# Side-chain replacements in a minibinder against phosphopantetheine adenylyltransferase

The target is bacterial phosphopantetheine adenylyltransferase: MGVIAVYPGTFDPITHGHSDLIQRGARLFDRLIVGVAANPSPSKTPAFSLDERLELARSALNGADNVHIEAFSTLLVDFVERHRAQVIVRGLRAVSDFEYEFQLASMNRQLRADVETVFLTPSEQYSFISSSLVREVAALGGDVTRFVHPNVAEALKRRVQRVP

The starting design is a 78-residue minibinder: DFAIAFELAELFKKRLEEEDDDDDDDEEELRVIFVDSEGAFALVFTLKRKKDKDGDVSVDLYVSKFSSVSELKSYLLR

The two are predicted to dock like this:
Amino acid sequence: MGVIAVYPGTFDPITHGHSDLIQRGARLFDRLIVGVAANPSPSKTPAFSLDERLELARSALNGADNVHIEAFSTLLVDFVERHRAQVIVRGLRAVSDFEYEFQLASMNRQLRADVETVFLTPSEQYSFISSSLVREVAALGGDVTRFVHPNVAEALKRRVQRVP
Amino acid sequence: DFAIAFELAELFKKRLEEEDDDDDDDEEELRVIFVDSEGAFALVFTLKRKKDKDGDVSVDLYVSKFSSVSELKSYLLR
Repeated sequence: MGVIAVYPGTFDPITHGHSDLIQRGARLFDRLIVGVAANPSPSKTPAFSLDERLELARSALNGADNVHIEAFSTLLVDFVERHRAQVIVRGLRAVSDFEYEFQLASMNRQLRADVETVFLTPSEQYSFISSSLVREVAALGGDVTRFVHPNVAEALKRRVQRVP
Repeated sequence: DFAIAFELAELFKKRLEEEDDDDDDDEEELRVIFVDSEGAFALVFTLKRKKDKDGDVSVDLYVSKFSSVSELKSYLLR
């Protein structure tokens, strides 16, 4: 019996920071479920559709046999329970706000006391990358190939060029 | 670096001490796990919040270290 972990996120789009954490999680845990949130927040509309975010994530990940990508639209803890996972993975530098991570860990424990939150310390070279920063750089015409997979960079470029 | 992990654990402790909870007579427990960037070991922070009948809040922080991935996995599967 092995440890199953869920790494949840919007992945709008997936970045090298996400891929680094996924590779590290795949080495630590027996199975890693990359959970792509279908409906991440009422206050945020993703730049890419769910299908686009899934396709980009699959193309960006050089799949280890134990890494699986799946969308979810339910509460995170219900998704975790469905996969019989013991762990929710979060990155220290992937968090933009300590208060959010505190609320999330506290709420998840109240809902499912048997699920642990594990923070992975980031690789220094990728600790600063966020999807929102990447989208902003791309929107200003910047080259994002250092921060994301080439297919993701191309998708961002096409998005910027949709309106003449 | 684990200095960031201890700093975050202290922030969690402070936030639990400040929590205004309508269930004042129960103990609360929060557990947070940090794994180093090389996967060589993990720190488990256990925060236990207790509010006595006089309204005094205390939060105790306990730290455990696992020196292998195997130890961490055994803990997670308990």

The binder's first strand pairs with the target's backbone at Thr117 and Phe119. Its first helix covers the target's Phe98 and Phe102, while its second meets the target's Val3, Leu28 and Asp30. All structures and outcomes are computed predictions, with no laboratory measurement behind them. Each candidate is compared with the working design, the best so far, and replaced residues always belong to the binder.

## Ile8, Leu15 and Asp37

This candidate has isoleucine in place of Leu8, leucine in place of Arg15 and aspartate in place of Ser37. In the first helix, Leu8 touches target Leu92, and Arg15 pairs with target Glu99; Ser37, in a loop, grazes the surface. Predicted affinity holds steady. Leu15 gains target Phe98 and Asp37 hydrogen-bonds to target Thr121, perhaps offsetting the lost salt bridge.

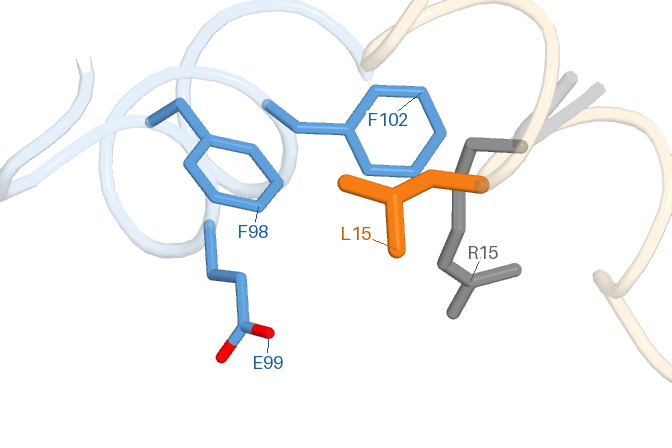
Leucine (orange) in place of Arg15 (gray), with target Phe98, Glu99 and Phe102 (blue). Throughout, dashed lines are the polar contacts of just the one model drawn; the text counts only contacts that most of the models share.

## Leu39

Leucine goes in place of Gly39, a loop residue that brushes target Leu28. Following this replacement, the binder is expected to bind more tightly and becomes the working design. Leu39 rests against target Arg27, probably burying surface that glycine cannot reach.

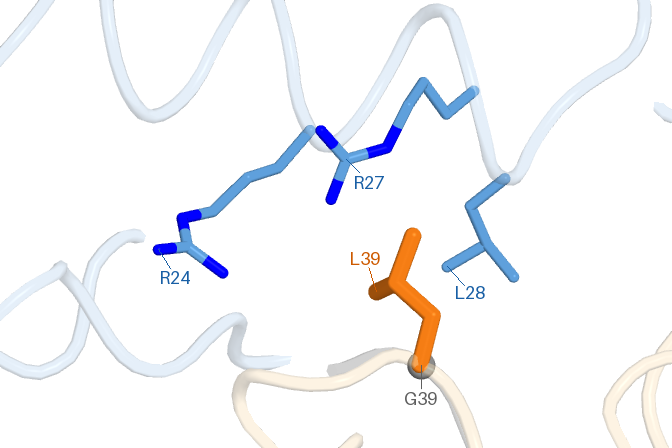
Leucine in place of Gly39, with target Arg24, Arg27 and Leu28.

## Arg73

Arginine goes in place of Lys73, which touches target Val3 and pairs with target Asp30 from the second helix. This makes for an essentially unchanged binder in prediction, so lysine stays. Arg73 trades the salt bridge for a hydrogen bond to target Leu28's backbone, apparently an even exchange.

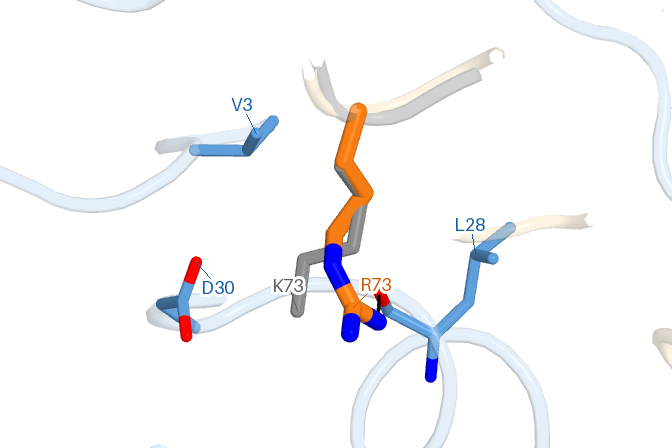
Arginine in place of Lys73, with target Val3, Leu28 and Asp30.

## Tyr12 and Lys37

The binder takes tyrosine in place of Phe12, a first-helix residue against target Phe98, Glu101 and Phe102, and lysine in place of Ser37, whose backbone bonds to target Arg24. Modelled affinity stays level, and neither is kept. Tyr12 retains both aromatic partners and Lys37 pairs with target Glu124, but neighboring losses on target Phe102 may cancel any benefit.

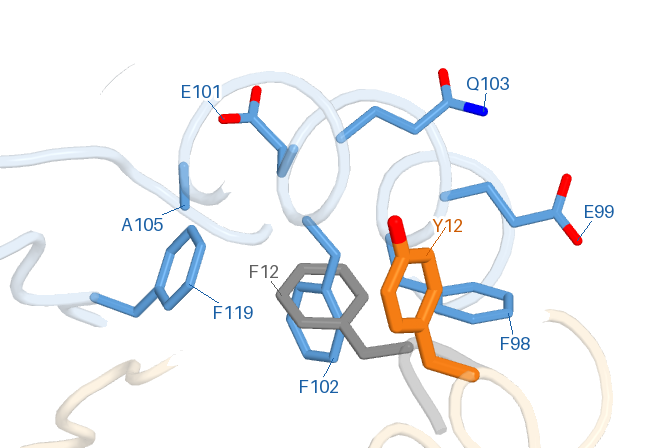
Tyrosine in place of Phe12, with target Phe98, Phe102 and Gln103.

## Ala16 and Leu73

Alanine goes in place of Leu16, which touches target Phe102, and leucine in place of Lys73, the partner of target Asp30. The binder is then predicted to bind far less tightly. No reliable arrangement emerges, so the cause is uncertain; weakening both helices' attachments at once is plausible.

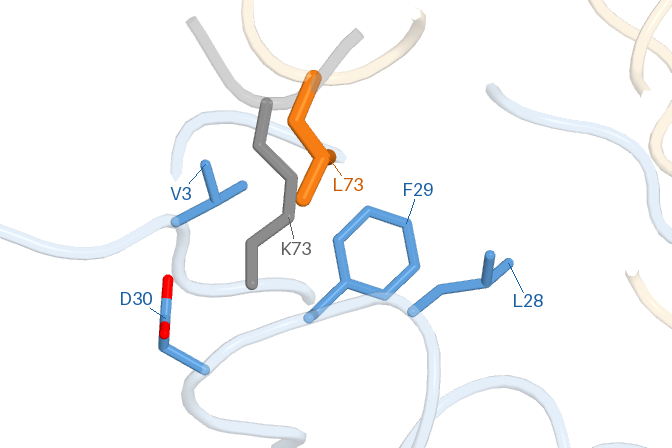
Leucine in place of Lys73, with target Val3, Leu28 and Asp30.

## Tyr37 and Tyr39

Tyrosine stands in place of both Ser37 and Leu39, which contact target Arg24 and Arg27 respectively. The pair makes for a worse predicted binder. Tyr37 takes over target Arg27 while Tyr39 finds no lasting partner, suggesting that the loop cannot seat both rings usefully.

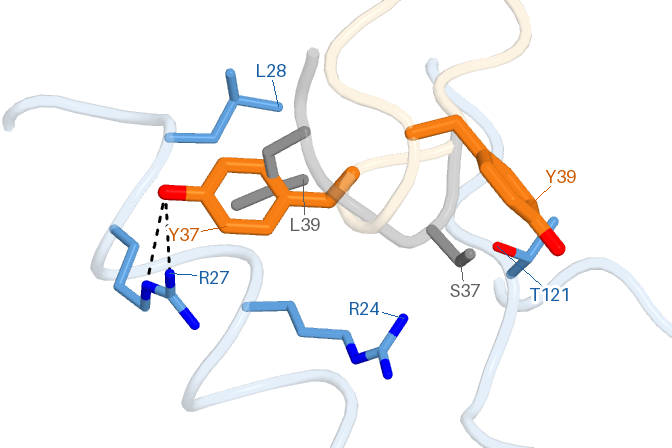
Tyrosines in place of Ser37 and Leu39, with target Arg24 and Arg27.

## Phe11, His15 and Trp73

This candidate has phenylalanine in place of Leu11, histidine in place of Arg15 and tryptophan in place of Lys73. Leu11 touches target Val95 and Phe98; the others pair with target Glu99 and Asp30. Computed affinity falls. Phe11 and Trp73 spread over more surface, but both salt bridges disappear, as does binder Tyr75's hydrogen bond to target Glu116. The added packing may not repay these polar losses.

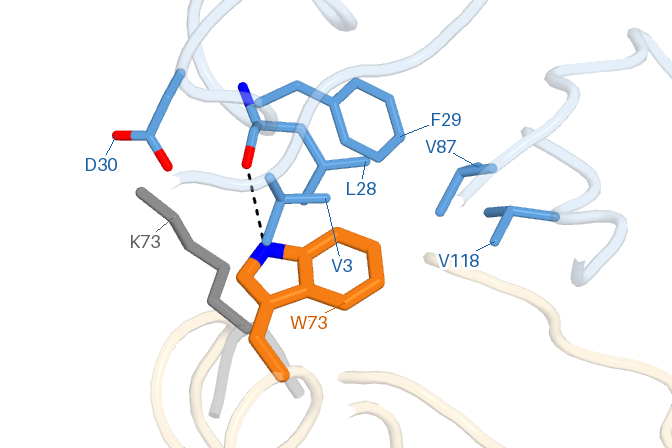
Tryptophan in place of Lys73, with target Val3, Leu28, Phe29 and Val87.

## Trp12, Thr40 and Ser41

Tryptophan goes in place of Phe12, threonine in place of Ala40 and serine in place of Phe41. Only Phe12 has steady contacts, with target Phe98, Glu101 and Phe102. Tighter binding is predicted to follow, and all three are carried forward. Trp12 keeps those partners, reaches target Phe119 and hydrogen-bonds to target Phe98's backbone. Its larger ring and NH donor are the likely explanation, although the two loop replacements, still off the interface, could contribute indirectly.

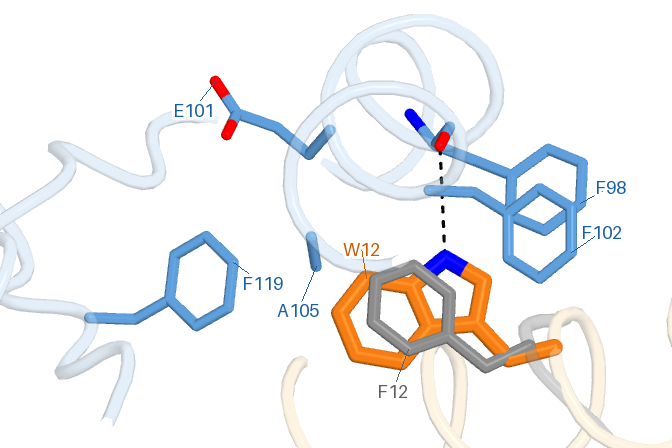
Tryptophan in place of Phe12, with target Phe98, Phe102 and Phe119.

## Asn31

Asparagine goes in place of Arg31, a first-strand residue that pairs with target Glu116 but lies near the like-charged target Arg109. This makes for a worse binder in the model. Asn31 touches target Arg109 and loses the salt bridge, which seems to matter more than any repulsion relieved.

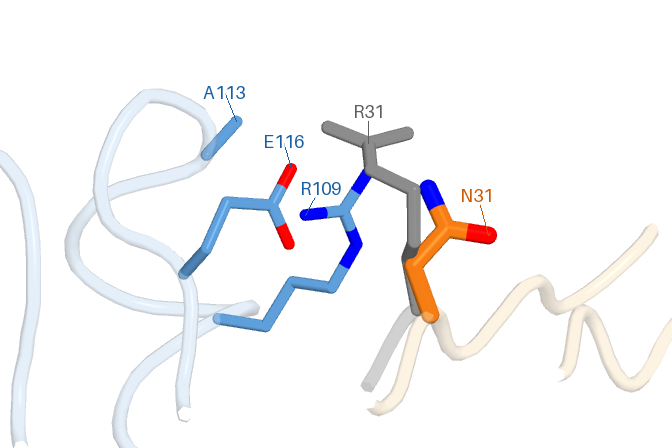
Asparagine in place of Arg31, with target Arg109 and Glu116.

## Ser4, Leu12 and Asp40

The binder takes serine in place of Ile4, leucine in place of Trp12 and aspartate in place of Thr40. Ile4 touches target Ala94 and Val95, Trp12 sits among the target's phenylalanines, and Thr40 has no steady partner. Predicted affinity falls sharply. The binder docks differently, with Leu12 against target Leu28 and Phe29, possibly because the smaller side chains no longer anchor the first helix.

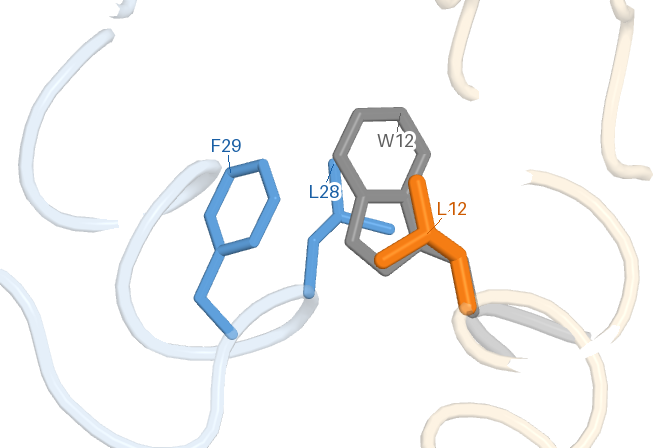
Leucine in place of Trp12, with the old binder overlaid on the new pose beside target Leu28 and Phe29.

## His29, Asp73 and Ile77

Histidine goes in place of Glu29, aspartate in place of Lys73 and isoleucine in place of Leu77. Glu29 and Lys73 pair with target Arg109 and Asp30, while Leu77 covers target Gly2 and Val3. The binder is then expected to bind less tightly. His29 only skims the surface, and Asp73 and Ile77 retain just target Val3. Losing both salt bridges and bringing an acid near target Asp30 are likely costs.

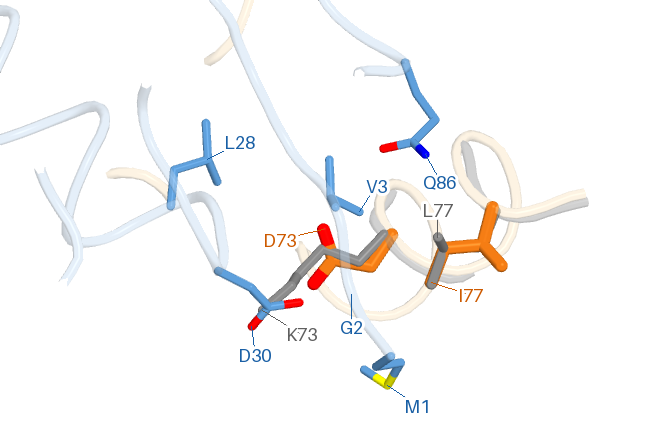
Isoleucine in place of Leu77 and aspartate in place of Lys73, with target Gly2, Val3 and Asp30.

## Phe4 and Phe47

Phenylalanine stands in place of both Ile4, which touches target Ala94 and Val95, and Leu47, a second-strand residue without steady contacts. Together they make for a better predicted binder, the new working design. Phe4 keeps the same partners, Phe47 reaches target Phe102, and binder Trp12 shifts toward target Glu99 and Gln103. Fuller enclosure of target Phe102 may explain the gain, though neither replacement is tested alone.

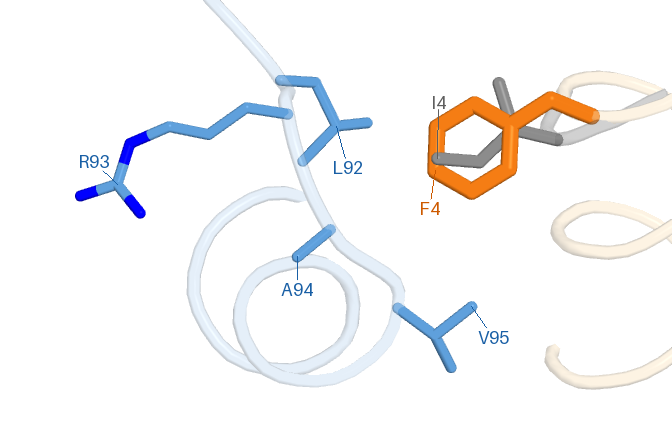
Phenylalanine in place of Ile4, with target Ala94 and Val95.

## Lys64, Arg73 and Phe75

This candidate has lysine in place of Ser64, arginine in place of Lys73 and phenylalanine in place of Tyr75. Ser64 lies off the interface, Lys73 meets target Val3, Leu28 and Asp30, and Tyr75 grazes target Glu116. Computed affinity holds steady, and none is retained. The new residues reproduce the old contacts, which probably explains the tie.

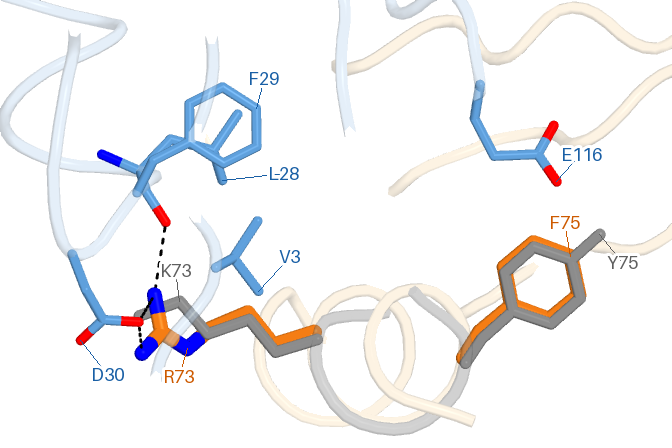
Arginine in place of Lys73 and phenylalanine in place of Tyr75, with target Asp30 and Glu116.

## Lys37

Lysine alone goes in place of Ser37, whose backbone bonds to target Arg24. The binder is predicted to bind about as tightly as the working design, which stands. Lys37 keeps that bond and adds target Thr121, apparently to little effect.

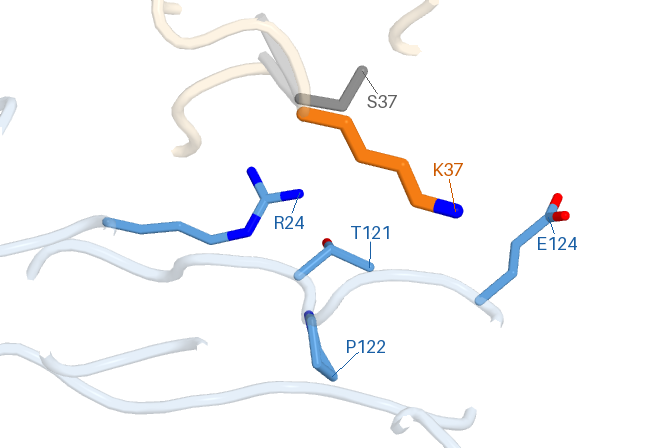
Lysine in place of Ser37, with target Arg24 and Thr121.

## Tyr12 and Gly39

Tyrosine goes in place of Trp12, which touches target Phe98, Glu99, Phe102 and Gln103, and glycine in place of Leu39, which lies against target Arg24 and Arg27. The result is a worse modelled binder. Tyr12 keeps only the phenylalanines and Gly39 merely brushes target Leu28, so both sites probably bury less surface.

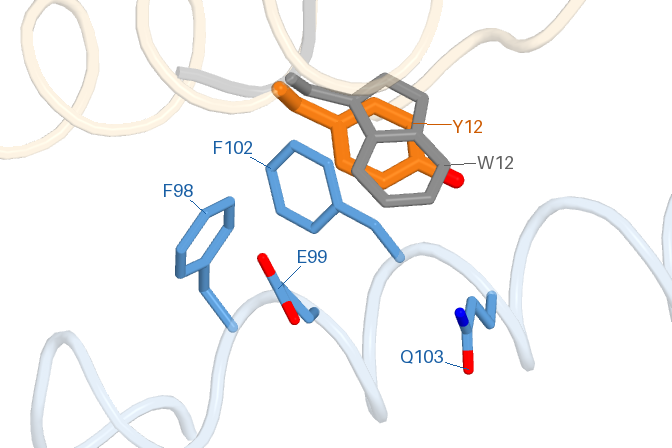
Tyrosine in place of Trp12, with target Phe98, Glu99, Phe102 and Gln103.

## Val75

The second helix takes valine in place of Tyr75, which only grazes target Glu116. Predicted affinity falls steeply. Val75 has no lasting contact, and binder Trp12 and Leu30 shift theirs, but this does not explain so large a loss. Valine, small and poorly suited to helices, may unsettle the binder's own fold.

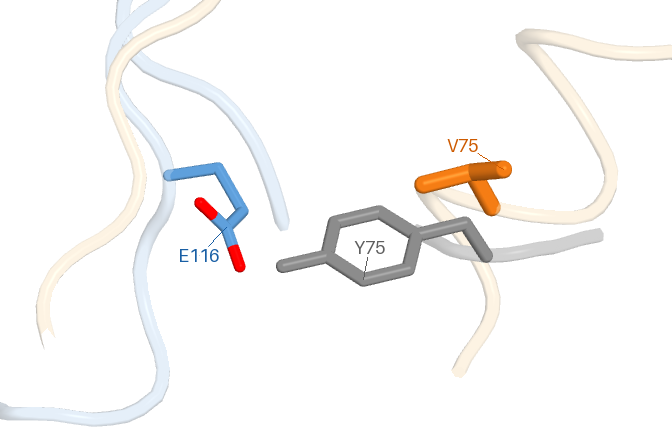
Valine in place of Tyr75, with target Glu116.

## The final design and what the target favors

The best design overall is the candidate that introduces Phe4 and Phe47, inheriting Trp12, Leu39, Thr40 and Ser41. It is predicted to bind far better than the start: DFAFAFELAELWKKRLEEEDDDDDDDEEELRVIFVDSELTSALVFTFKRKKDKDGDVSVDLYVSKFSSVSELKSYLLR

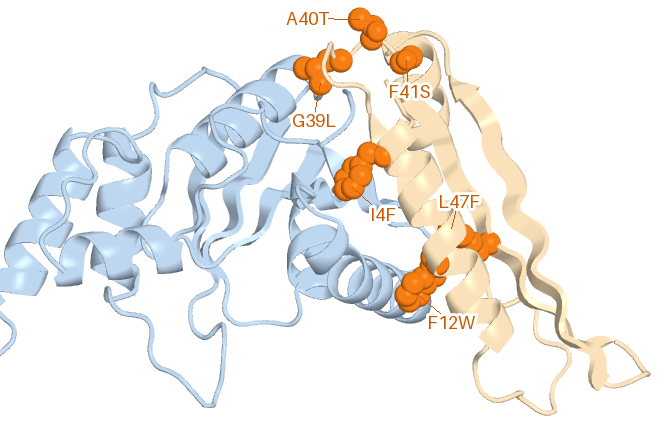
The final complex, with the target pale blue, the binder pale orange and side chains that differ from the start as orange spheres.

The predictions favor a binder built around strand pairing, with its Ile33 and Val35 bonded to the target's backbone and its Leu30, Val32 and Phe34 supplying hydrophobic packing, although no candidate varies these. Around target Phe98 and Phe102 they favor large aromatics, namely binder Trp12 and Phe47, with the hydrophobic Phe4 on the neighboring target loop. Leucine suits binder position 39, against target Arg24 and Arg27.

At the edges, the predictions favor complementary charges: binder Arg31 for target Glu116 and, less directly established, binder Glu29 for target Arg109 and lysine or arginine at binder position 73 near target Asp30. Binder position 75 prefers an aromatic ring, with or without a hydroxyl, over valine. The predictions argue against shrinking the first helix's hydrophobic side chains, placing tyrosines at both 37 and 39, or giving up several salt bridges for bulk.